# Reshaping a nanobody interface on an Actinomycetota DUF448 protein

The surface this nanobody covers consists of two helical stretches and their neighbouring loops, where small, largely nonpolar side chains lie beside acidic and basic patches. It belongs to a DUF448 domain-containing protein from Actinomycetota. All structures and outcomes here are model predictions, and experiments might find different effects on binding.

Target sequence: MDRPARIDFLAVIPVRTCIGCRRPAAKPDLVRLVWDTAAGAVRVDRRQVLPGRGCYLHPGCGAAVVKRRAVGRALRRVVDGEQVATLLAAEGLT

Starting nanobody sequence: QVQLQESGGGLVQPGGSLRLSCAASGSISSSTVFGWYRQVPGKERELVATIDSRGNTLFADSARGRFTISRGNAKNTVYLQMNNLKPEDTAVYYCWSIDVDGGGNNTWGQGTQVTVSS

Backbone model:
């Protein structure tokens, strides 16, 4: 039986779903957003190291994220849509 | 649905000032964020400033303290007042908007050239 055992080894690469386009991608190819409890606001976590619940988007999916109001749903928080749009614009993600 | 038209660009000496205007028309929701970006040839477009529907503003570090952004009361017009201009501010300036309640679409203007030179 000839099987691609080497494929199983590649399956350990972390995968996350973009909240904008809803397609999976390798975690390093995505930008992470987190809720910053101290600031009471959403923050961009470029190094993907901040604690807490996070969500992920492709760098080019910011408009879809705004349209879908996906950040609040993903972080389980009430978030201001204009503040999300402003944050994503400031970070070059729209 | 939204259309943006910039004006006010031109040639100015270092230390001078310019006021850019952006006239927005079409279907504009009450939840639209406006902003200004700029682009130097060969470089990525970069954010300069934003203003949301409540008047909250955000500025890039390069603009903070020298530029202000405002919205006309009875008009869908956004202004960028640029003071103490430097040669590094030379770029094409684009008006931009995103309509949060109107589908989340970005809209860009055609751009207006700002040149800061002796």
């Amino acid at each position: 039986m000839d099987r691609p055992a080497r494929i199983d080894f590649l399956a350990v690469i972390p995968v996350r779903t973009c909240i904008g386009c809803r397609r999976p991608a390798a975690k390093p190819d995505l930008v992470r957003l987190v809720w910053d409890t101290a600031a009471g606001a959403v923050r961009v976590d470029r190094r993907q190291v901040l604690p807490g619940r996070g969500c992920y988007l492709h760098p080019g999916c910011g408009a879809a994220v705004v349209k879908r109001r996906a950040v609040g749903r993903a972080l389980r928080r009430v978030v201001d849509g204009e503040q999300v749009a402003t944050l994503l614009a400031a970070e070059g993600l729209t | 649905q939204v259309q943006l038209q910039e004006s006010g660009g031109g040639l100015v000496q270092p230390g001078g000032s310019l006021r850019l205007s952006c006239a927005a028309s079409g279907s504009i929701s009450s939840s639209t964020v406006f902003g200004w970006y700029r682009q130097v040839p060969g470089k990525e477009r970069e954010l300069v400033a934003t203003i949301d529907s409540r008047g909250n503003t955000l500025f890039a570090d390069s603009a903070r303290g020298r530029f202000t952004i405002s919205r006309g009361n009875a008009k869908n017009t956004v202004y960028l007042q640029m003071n103490n201009l430097k040669p590094e501010d030379t770029a094409v300036y684009y008006c931009w908007s995103i309509d949060v309640d109107g589908g989340g679409n970005n809209t860009w203007g055609q751009g207006t050239q700002v040149t800061v030179s002796s």

Numbering runs sequentially along each chain, without an antibody scheme. At the start, the nanobody's Ser31, Val33, Asp52, Ser53 and Val100 surround target Glu82. Its Arg54 and Asp101 form salt bridges with target Asp80 and Arg69 respectively, while Tyr37, Leu47, Leu58 and Trp96 cover the helix bearing target Thr86, Ala89 and Ala90.

Each round alters the nanobody and compares it with the incumbent, the best design so far. A variant is carried forward only if it outranks the incumbent.

## CDR2 and the acidic patch

Round 1 makes p.Asp52Asn in CDR2, and predicted binding is weaker. Asp52 packs against target Glu82 despite their shared negative charge. The neutral amide keeps that packing and removes the like-charge pairing, but nanobody Leu58 loses contact with target Ala90. Relieving an apparent repulsion is not enough here, and the contacts do not clearly show why. Asp52 stays.

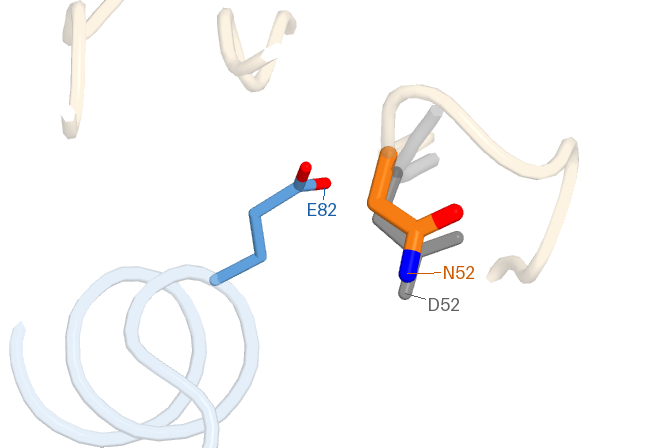
The p.Asp52Asn change beside target Glu82, with the old side chain gray, the new one orange and the target blue. The close-ups each come from a single predicted structure, whose polar contacts are dashed; the text goes by what most predictions agree on, which may be fewer bonds.

With p.Ser53Gly in round 2, the modelled interface deteriorates sharply. Ser53 hydrogen-bonds to target Glu82 through both its backbone and its hydroxyl, and the glycine variant cannot be placed reliably on the target. Losing the hydroxyl, perhaps along with some loop rigidity, is a plausible cause. The change is dropped.

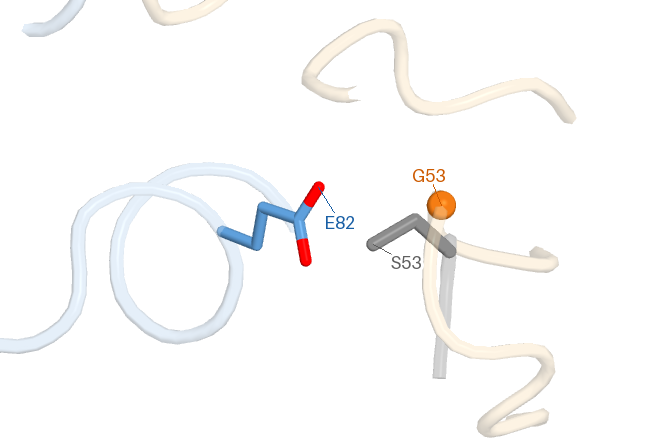
The p.Ser53Gly change and target Glu82.

Round 3 introduces p.Arg54His, which is inferior by the score. Arginine forms a salt bridge with target Asp80, whereas histidine only grazes Glu82. Shorter and mostly uncharged, histidine is probably a poor partner for this acidic patch, so Arg54 remains.

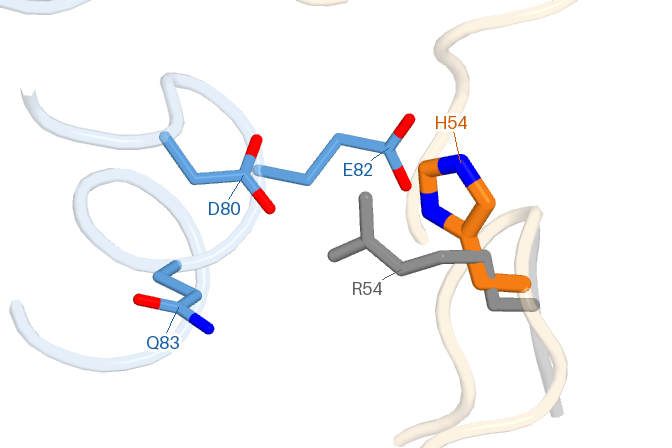
The p.Arg54His change with target Asp80, Glu82 and Gln83.

## From the CDR3 edge to the acidic patch

In round 4, p.Asn106Gln in CDR3 is expected to enhance affinity. Asparagine only brushes target Ala63 and Thr94, while glutamine packs against Thr94 and hydrogen-bonds to it. One extra methylene seems to supply the reach that was missing. This variant becomes the incumbent.

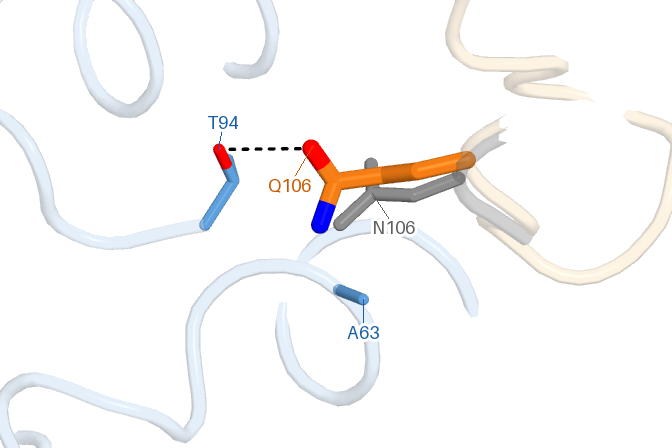
The p.Asn106Gln change with target Ala63 and Thr94.

Round 5 combines p.Ser31Arg in CDR1, p.Asp52Glu in CDR2 and p.Gly103Asp in CDR3, and the modelled interface improves. Where Ser31 simply rests against target Glu82, Arg31 forms salt bridges with both Asp80 and Glu82. Glu52 retains the packing on Glu82, extends it to Gln83 and hydrogen-bonds to Thr86, though its charge now lies near both target acids.

Asp103, like the glycine it replaces, hardly meets target Lys67, and nanobody Asp101 gains a backbone hydrogen bond to target Arg69. The new salt bridges are an appealing explanation, but no single change can be credited. All three are carried forward.

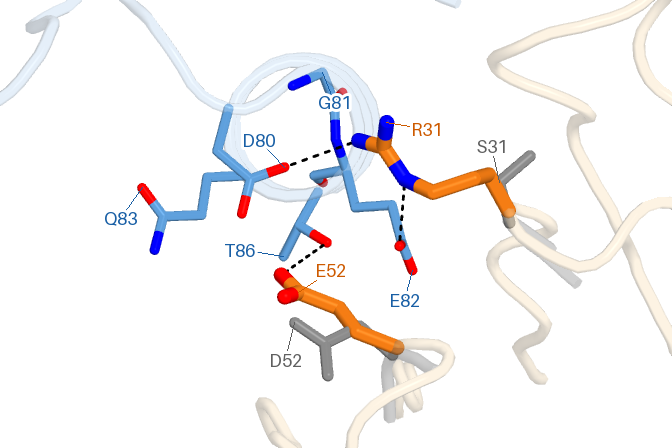
The p.Asp52Glu and p.Ser31Arg changes with target Asp80, Gly81, Glu82, Gln83 and Thr86.

## The helical faces and the surroundings of Glu82

Predicted binding is much weaker after round 6, p.Ile98Arg in CDR3. Isoleucine lies against target Ala63 and Val66, and with arginine no dependable binding arrangement emerges. A long, charged side chain probably fits badly against this nonpolar surface, where it would have to shed water. Ile98 is kept.

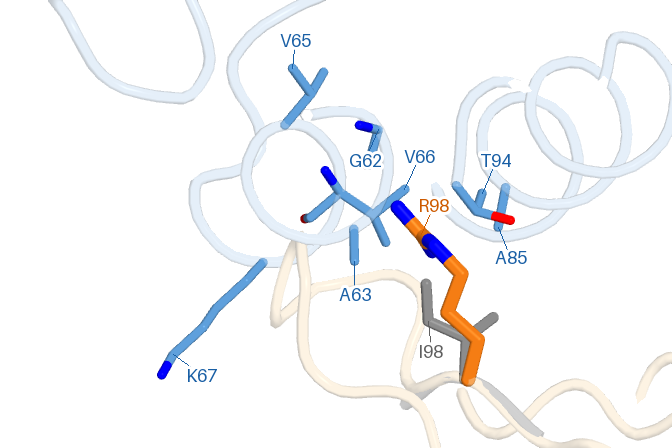
The p.Ile98Arg variant laid onto the earlier design's pose, with target residues including Ala63, Val66 and Ala85.

Round 7 tries p.Ser53Tyr, which is far inferior by the score and is discarded. The backbone hydrogen bond to target Glu82 survives, but the side-chain bond disappears. Tyrosine has a hydroxyl too, yet at the far end of a ring it is presumably in the wrong place to stand in for serine's.

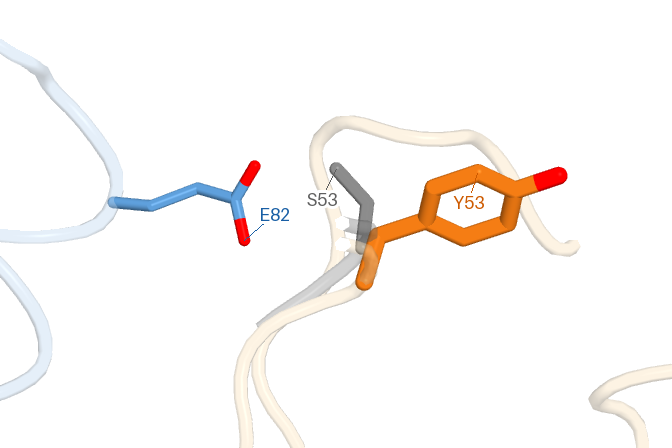
The p.Ser53Tyr change and target Glu82.

The change in round 8, p.Thr32Glu in CDR1, is expected to reduce affinity. Both side chains make only glancing contact with target Glu82, so the contacts do not explain the result. Extra negative charge near an acidic patch may be unfavorable even at a distance. Thr32 stays.

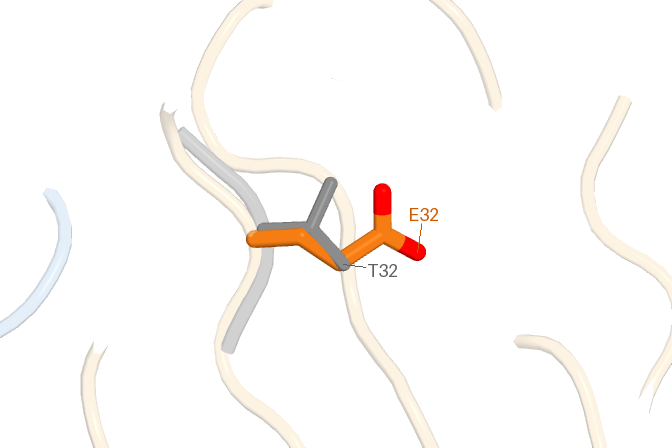
The p.Thr32Glu change, with no target residue close enough to be drawn.

Round 9 brings p.Leu58Phe in CDR2, and predicted binding is essentially unchanged. Phenylalanine covers target Thr86 and Ala90 just as leucine does. In the framework, Tyr37 gains a hydrogen bond to target Thr94 and Leu47 gains packing on Ala89, without a net benefit. The site appears to accept either hydrophobic shape, and the incumbent keeps leucine.

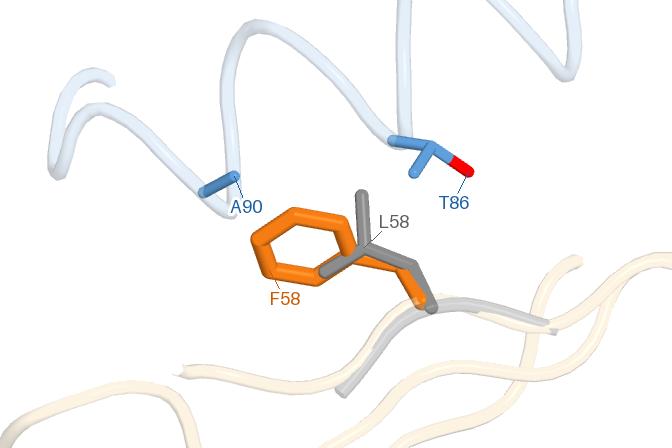
The p.Leu58Phe change with target Thr86 and Ala90.

With p.Ser53Lys in round 10, the modelled interface deteriorates badly. Lysine might seem a natural partner for target Glu82, but it forms no salt bridge and leaves only the backbone hydrogen bond. Nanobody Gln106 also loses the packing it has by now acquired on target Ala63. Exact geometry seems to matter more than opposite charge at position 53, and serine remains.

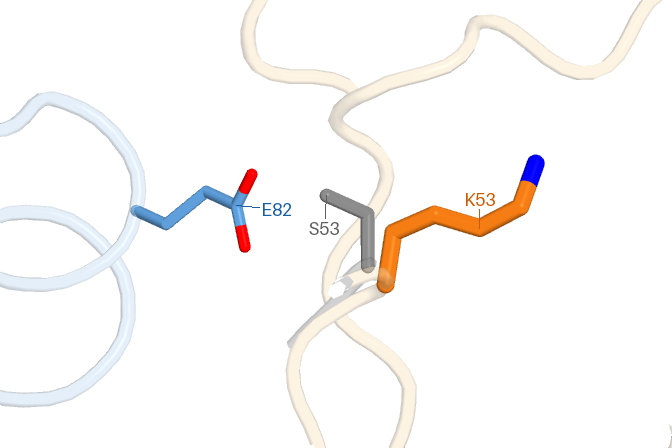
The p.Ser53Lys change and target Glu82.

## Position 52 and the far side of CDR3

Round 11 applies the reversions p.Glu52Asp and p.Asp103Gly together with p.Asn105Ala in CDR3, and predicted binding is weaker. Asp52 still packs beside target Glu82 but gives up Gln83 and the hydrogen bond to Thr86. Gly103 only skims target Ala63 and Lys67, and Ala105 loses asparagine's faint contact with Lys67.

Although unaltered, nanobody Arg31 loses both salt bridges and ends up near the positively charged target Arg69, while Asp101 loses its backbone bond to that residue. The effects thus spread beyond the changed sites and cannot be assigned to one of them. None of the three is kept.

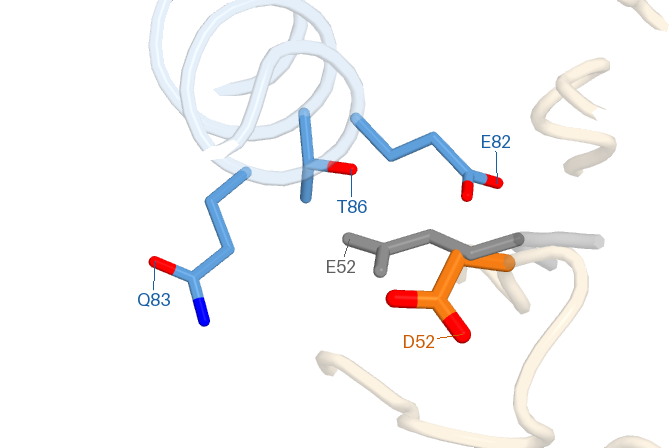
The p.Glu52Asp change with target Glu82, Gln83 and Thr86.

The modelled interface improves in round 12 with p.Gln106Met. Methionine gives up glutamine's hydrogen bond to target Thr94 and its contact with Ala63, and packs on Ala89 and Thr94 instead. Nanobody Ile98 shifts from target Ala63 and Val66 to Ala85, Thr50 gains contact with Thr86, Tyr37 hydrogen-bonds to the Ala89 backbone, and Leu58 leaves Ala90.

Together with the glutamine result, this suggests that position 106 benefits from reaching the target and packing on it, with the hydrogen bond dispensable. The Met106 variant is the new incumbent.

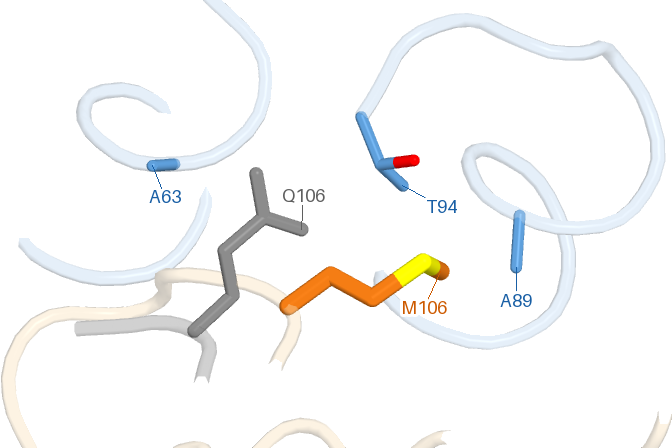
The p.Gln106Met change with target Ala63, Ala89 and Thr94.

Round 13 tests p.Gly104Asn in CDR3, which is expected to reduce affinity greatly. Glycine lightly touches target Ala63, Val66 and Lys67, whereas asparagine makes no lasting contact. Nanobody Ile98 returns to Ala63 and Val66 and Leu58 regains Ala90, but Thr50 loses Thr86 and Met106 loses Ala89. The loop may depend on glycine's small size or backbone freedom, so Gly104 is retained.

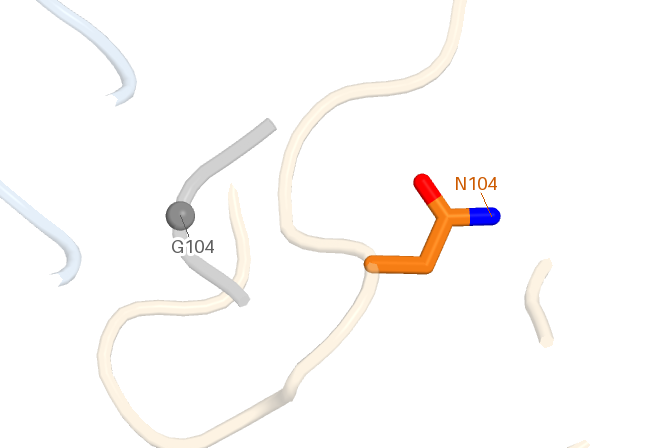
The p.Gly104Asn change, with the old binder laid onto the new pose and no target residue close enough to be drawn.

For p.Glu52Asn in round 14, the score is about level. Asparagine keeps the packing on target Glu82 but loses Gln83 and the hydrogen bond to Thr86. It also removes a negative charge near Asp80 and Glu82, so the losses and the relief may cancel. Glu52 stays, although this result argues that its extra contacts are not essential.

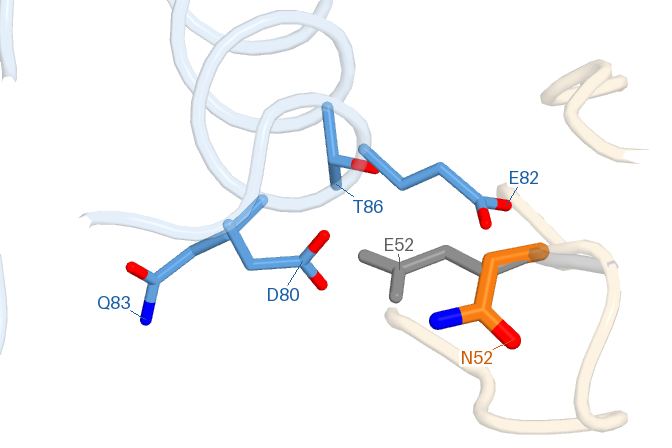
The p.Glu52Asn change with target Asp80, Glu82, Gln83 and Thr86.

Round 15, p.Met106Leu, leaves predicted binding much the same. Leucine packs on target Thr94 without reaching Ala89. Packing on Thr94, common to glutamine, methionine and leucine, may therefore matter more than the Ala89 contact. The incumbent keeps methionine.

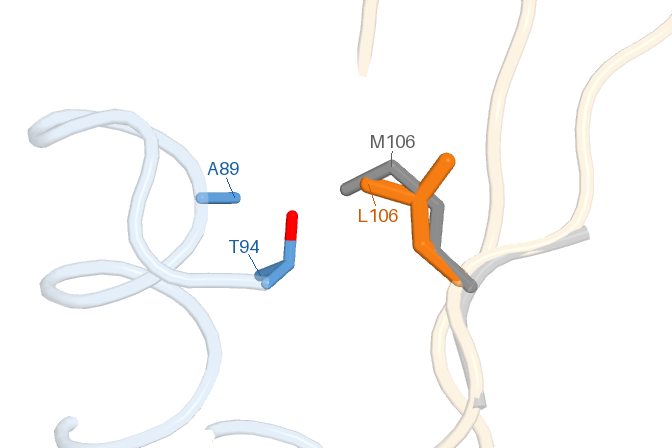
The p.Met106Leu change with target Ala89 and Thr94.

## CDR2 and CDR3 across the interface

In round 16, p.Ser53Phe is inferior by the score. Having no hydroxyl, phenylalanine holds target Glu82 by the backbone hydrogen bond alone. Nanobody Glu52 also loses its packing on target Gln83, and Val100 loses Val66, hinting that the ring disturbs the wider fit. The change is not adopted.

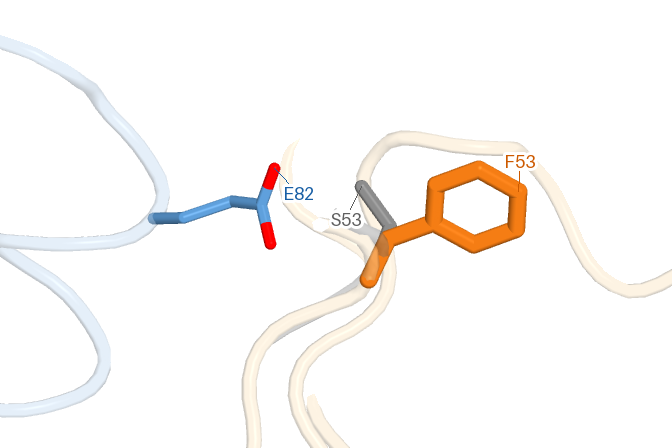
The p.Ser53Phe change and target Glu82.

Predicted binding is far weaker with p.Ser53Asp in round 17. Serine's two hydrogen bonds to target Glu82 give way to a complex whose arrangement is uncertain. Aspartate is small and polar, but its carboxylate normally cannot donate a hydrogen bond and would probably repel the glutamate. Ser53 stays in place.

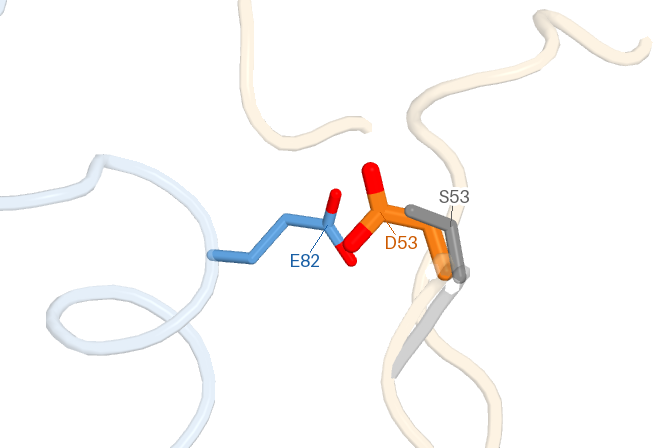
The p.Ser53Asp variant laid onto the earlier design's pose, with target Glu82.

Round 18 joins p.Glu52Asp with the CDR3 changes p.Gly102Ser and p.Met106Gln, and the modelled interface deteriorates markedly. Asp52 stays against target Glu82 but loses Gln83 and Thr86. Ser102, like glycine, scarcely reaches target Lys67. Gln106 trades Ala89 for Ala63 and restores its hydrogen bond to Thr94.

Nanobody Leu58 regains target Ala90 and Ile98 regains Ala63 and Val66, but Thr50 loses Thr86 and Arg31 loses both salt bridges. Those bridges also vanish in round 11, so Asp52 may disfavor them, though neither round isolates that change. The incumbent stands.

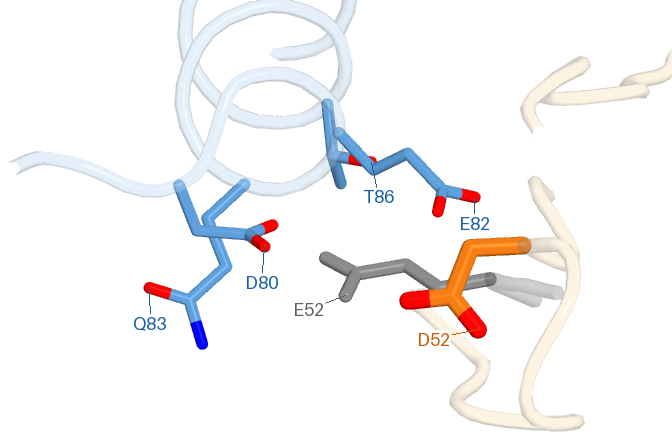
The p.Glu52Asp change with target Asp80, Glu82, Gln83 and Thr86.

## The resulting complex

The best design overall comes from round 12 and differs from the start by p.Ser31Arg, p.Asp52Glu, p.Gly103Asp and p.Asn106Met. Its predicted binding is far stronger than that of the starting nanobody, and its interface is modelled with confidence.

Final nanobody sequence: QVQLQESGGGLVQPGGSLRLSCAASGSISSRTVFGWYRQVPGKERELVATIESRGNTLFADSARGRFTISRGNAKNTVYLQMNNLKPEDTAVYYCWSIDVDGDGNMTWGQGTQVTVSS

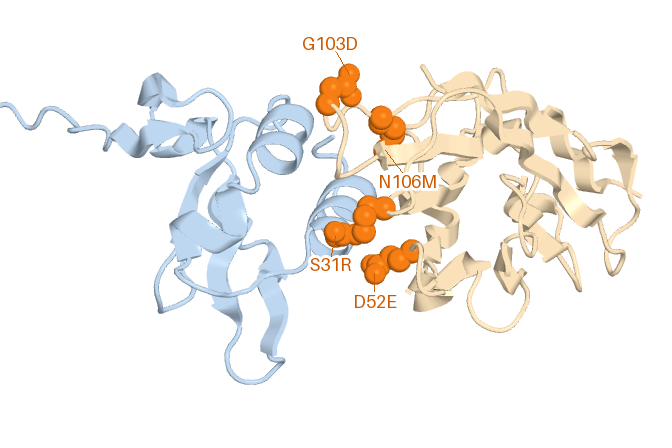
The whole final complex, with the target pale blue, the nanobody pale orange and the side chains that differ from the start as orange spheres.

## What this target wants from a binder

At target Glu82, the predictions favor nanobody Ser53, whose backbone and short hydroxyl side chain both form hydrogen bonds, with Val33 and Val100 packing nearby. They favor arginine over histidine at 54. The best design also pairs Arg31 with target Asp80 and Glu82, though that change is never tested alone, and Asp101 with target Arg69. With Arg31 present, glutamate and asparagine serve about equally at 52.

Along the helices and at target Thr94, the predictions favor hydrophobic side chains: isoleucine at 98, leucine or phenylalanine at 58, and methionine or leucine at 106. Nanobody Tyr37, Leu47, Thr50 and Trp96 complete the packing on target Thr86, Ala89 and Ala90.

The predictions disfavor every tested replacement of Ser53, as well as arginine at 98, glutamate at 32 and the combinations that restore Asp52. They also favor glycine over asparagine at 104, even though it makes little contact with the target.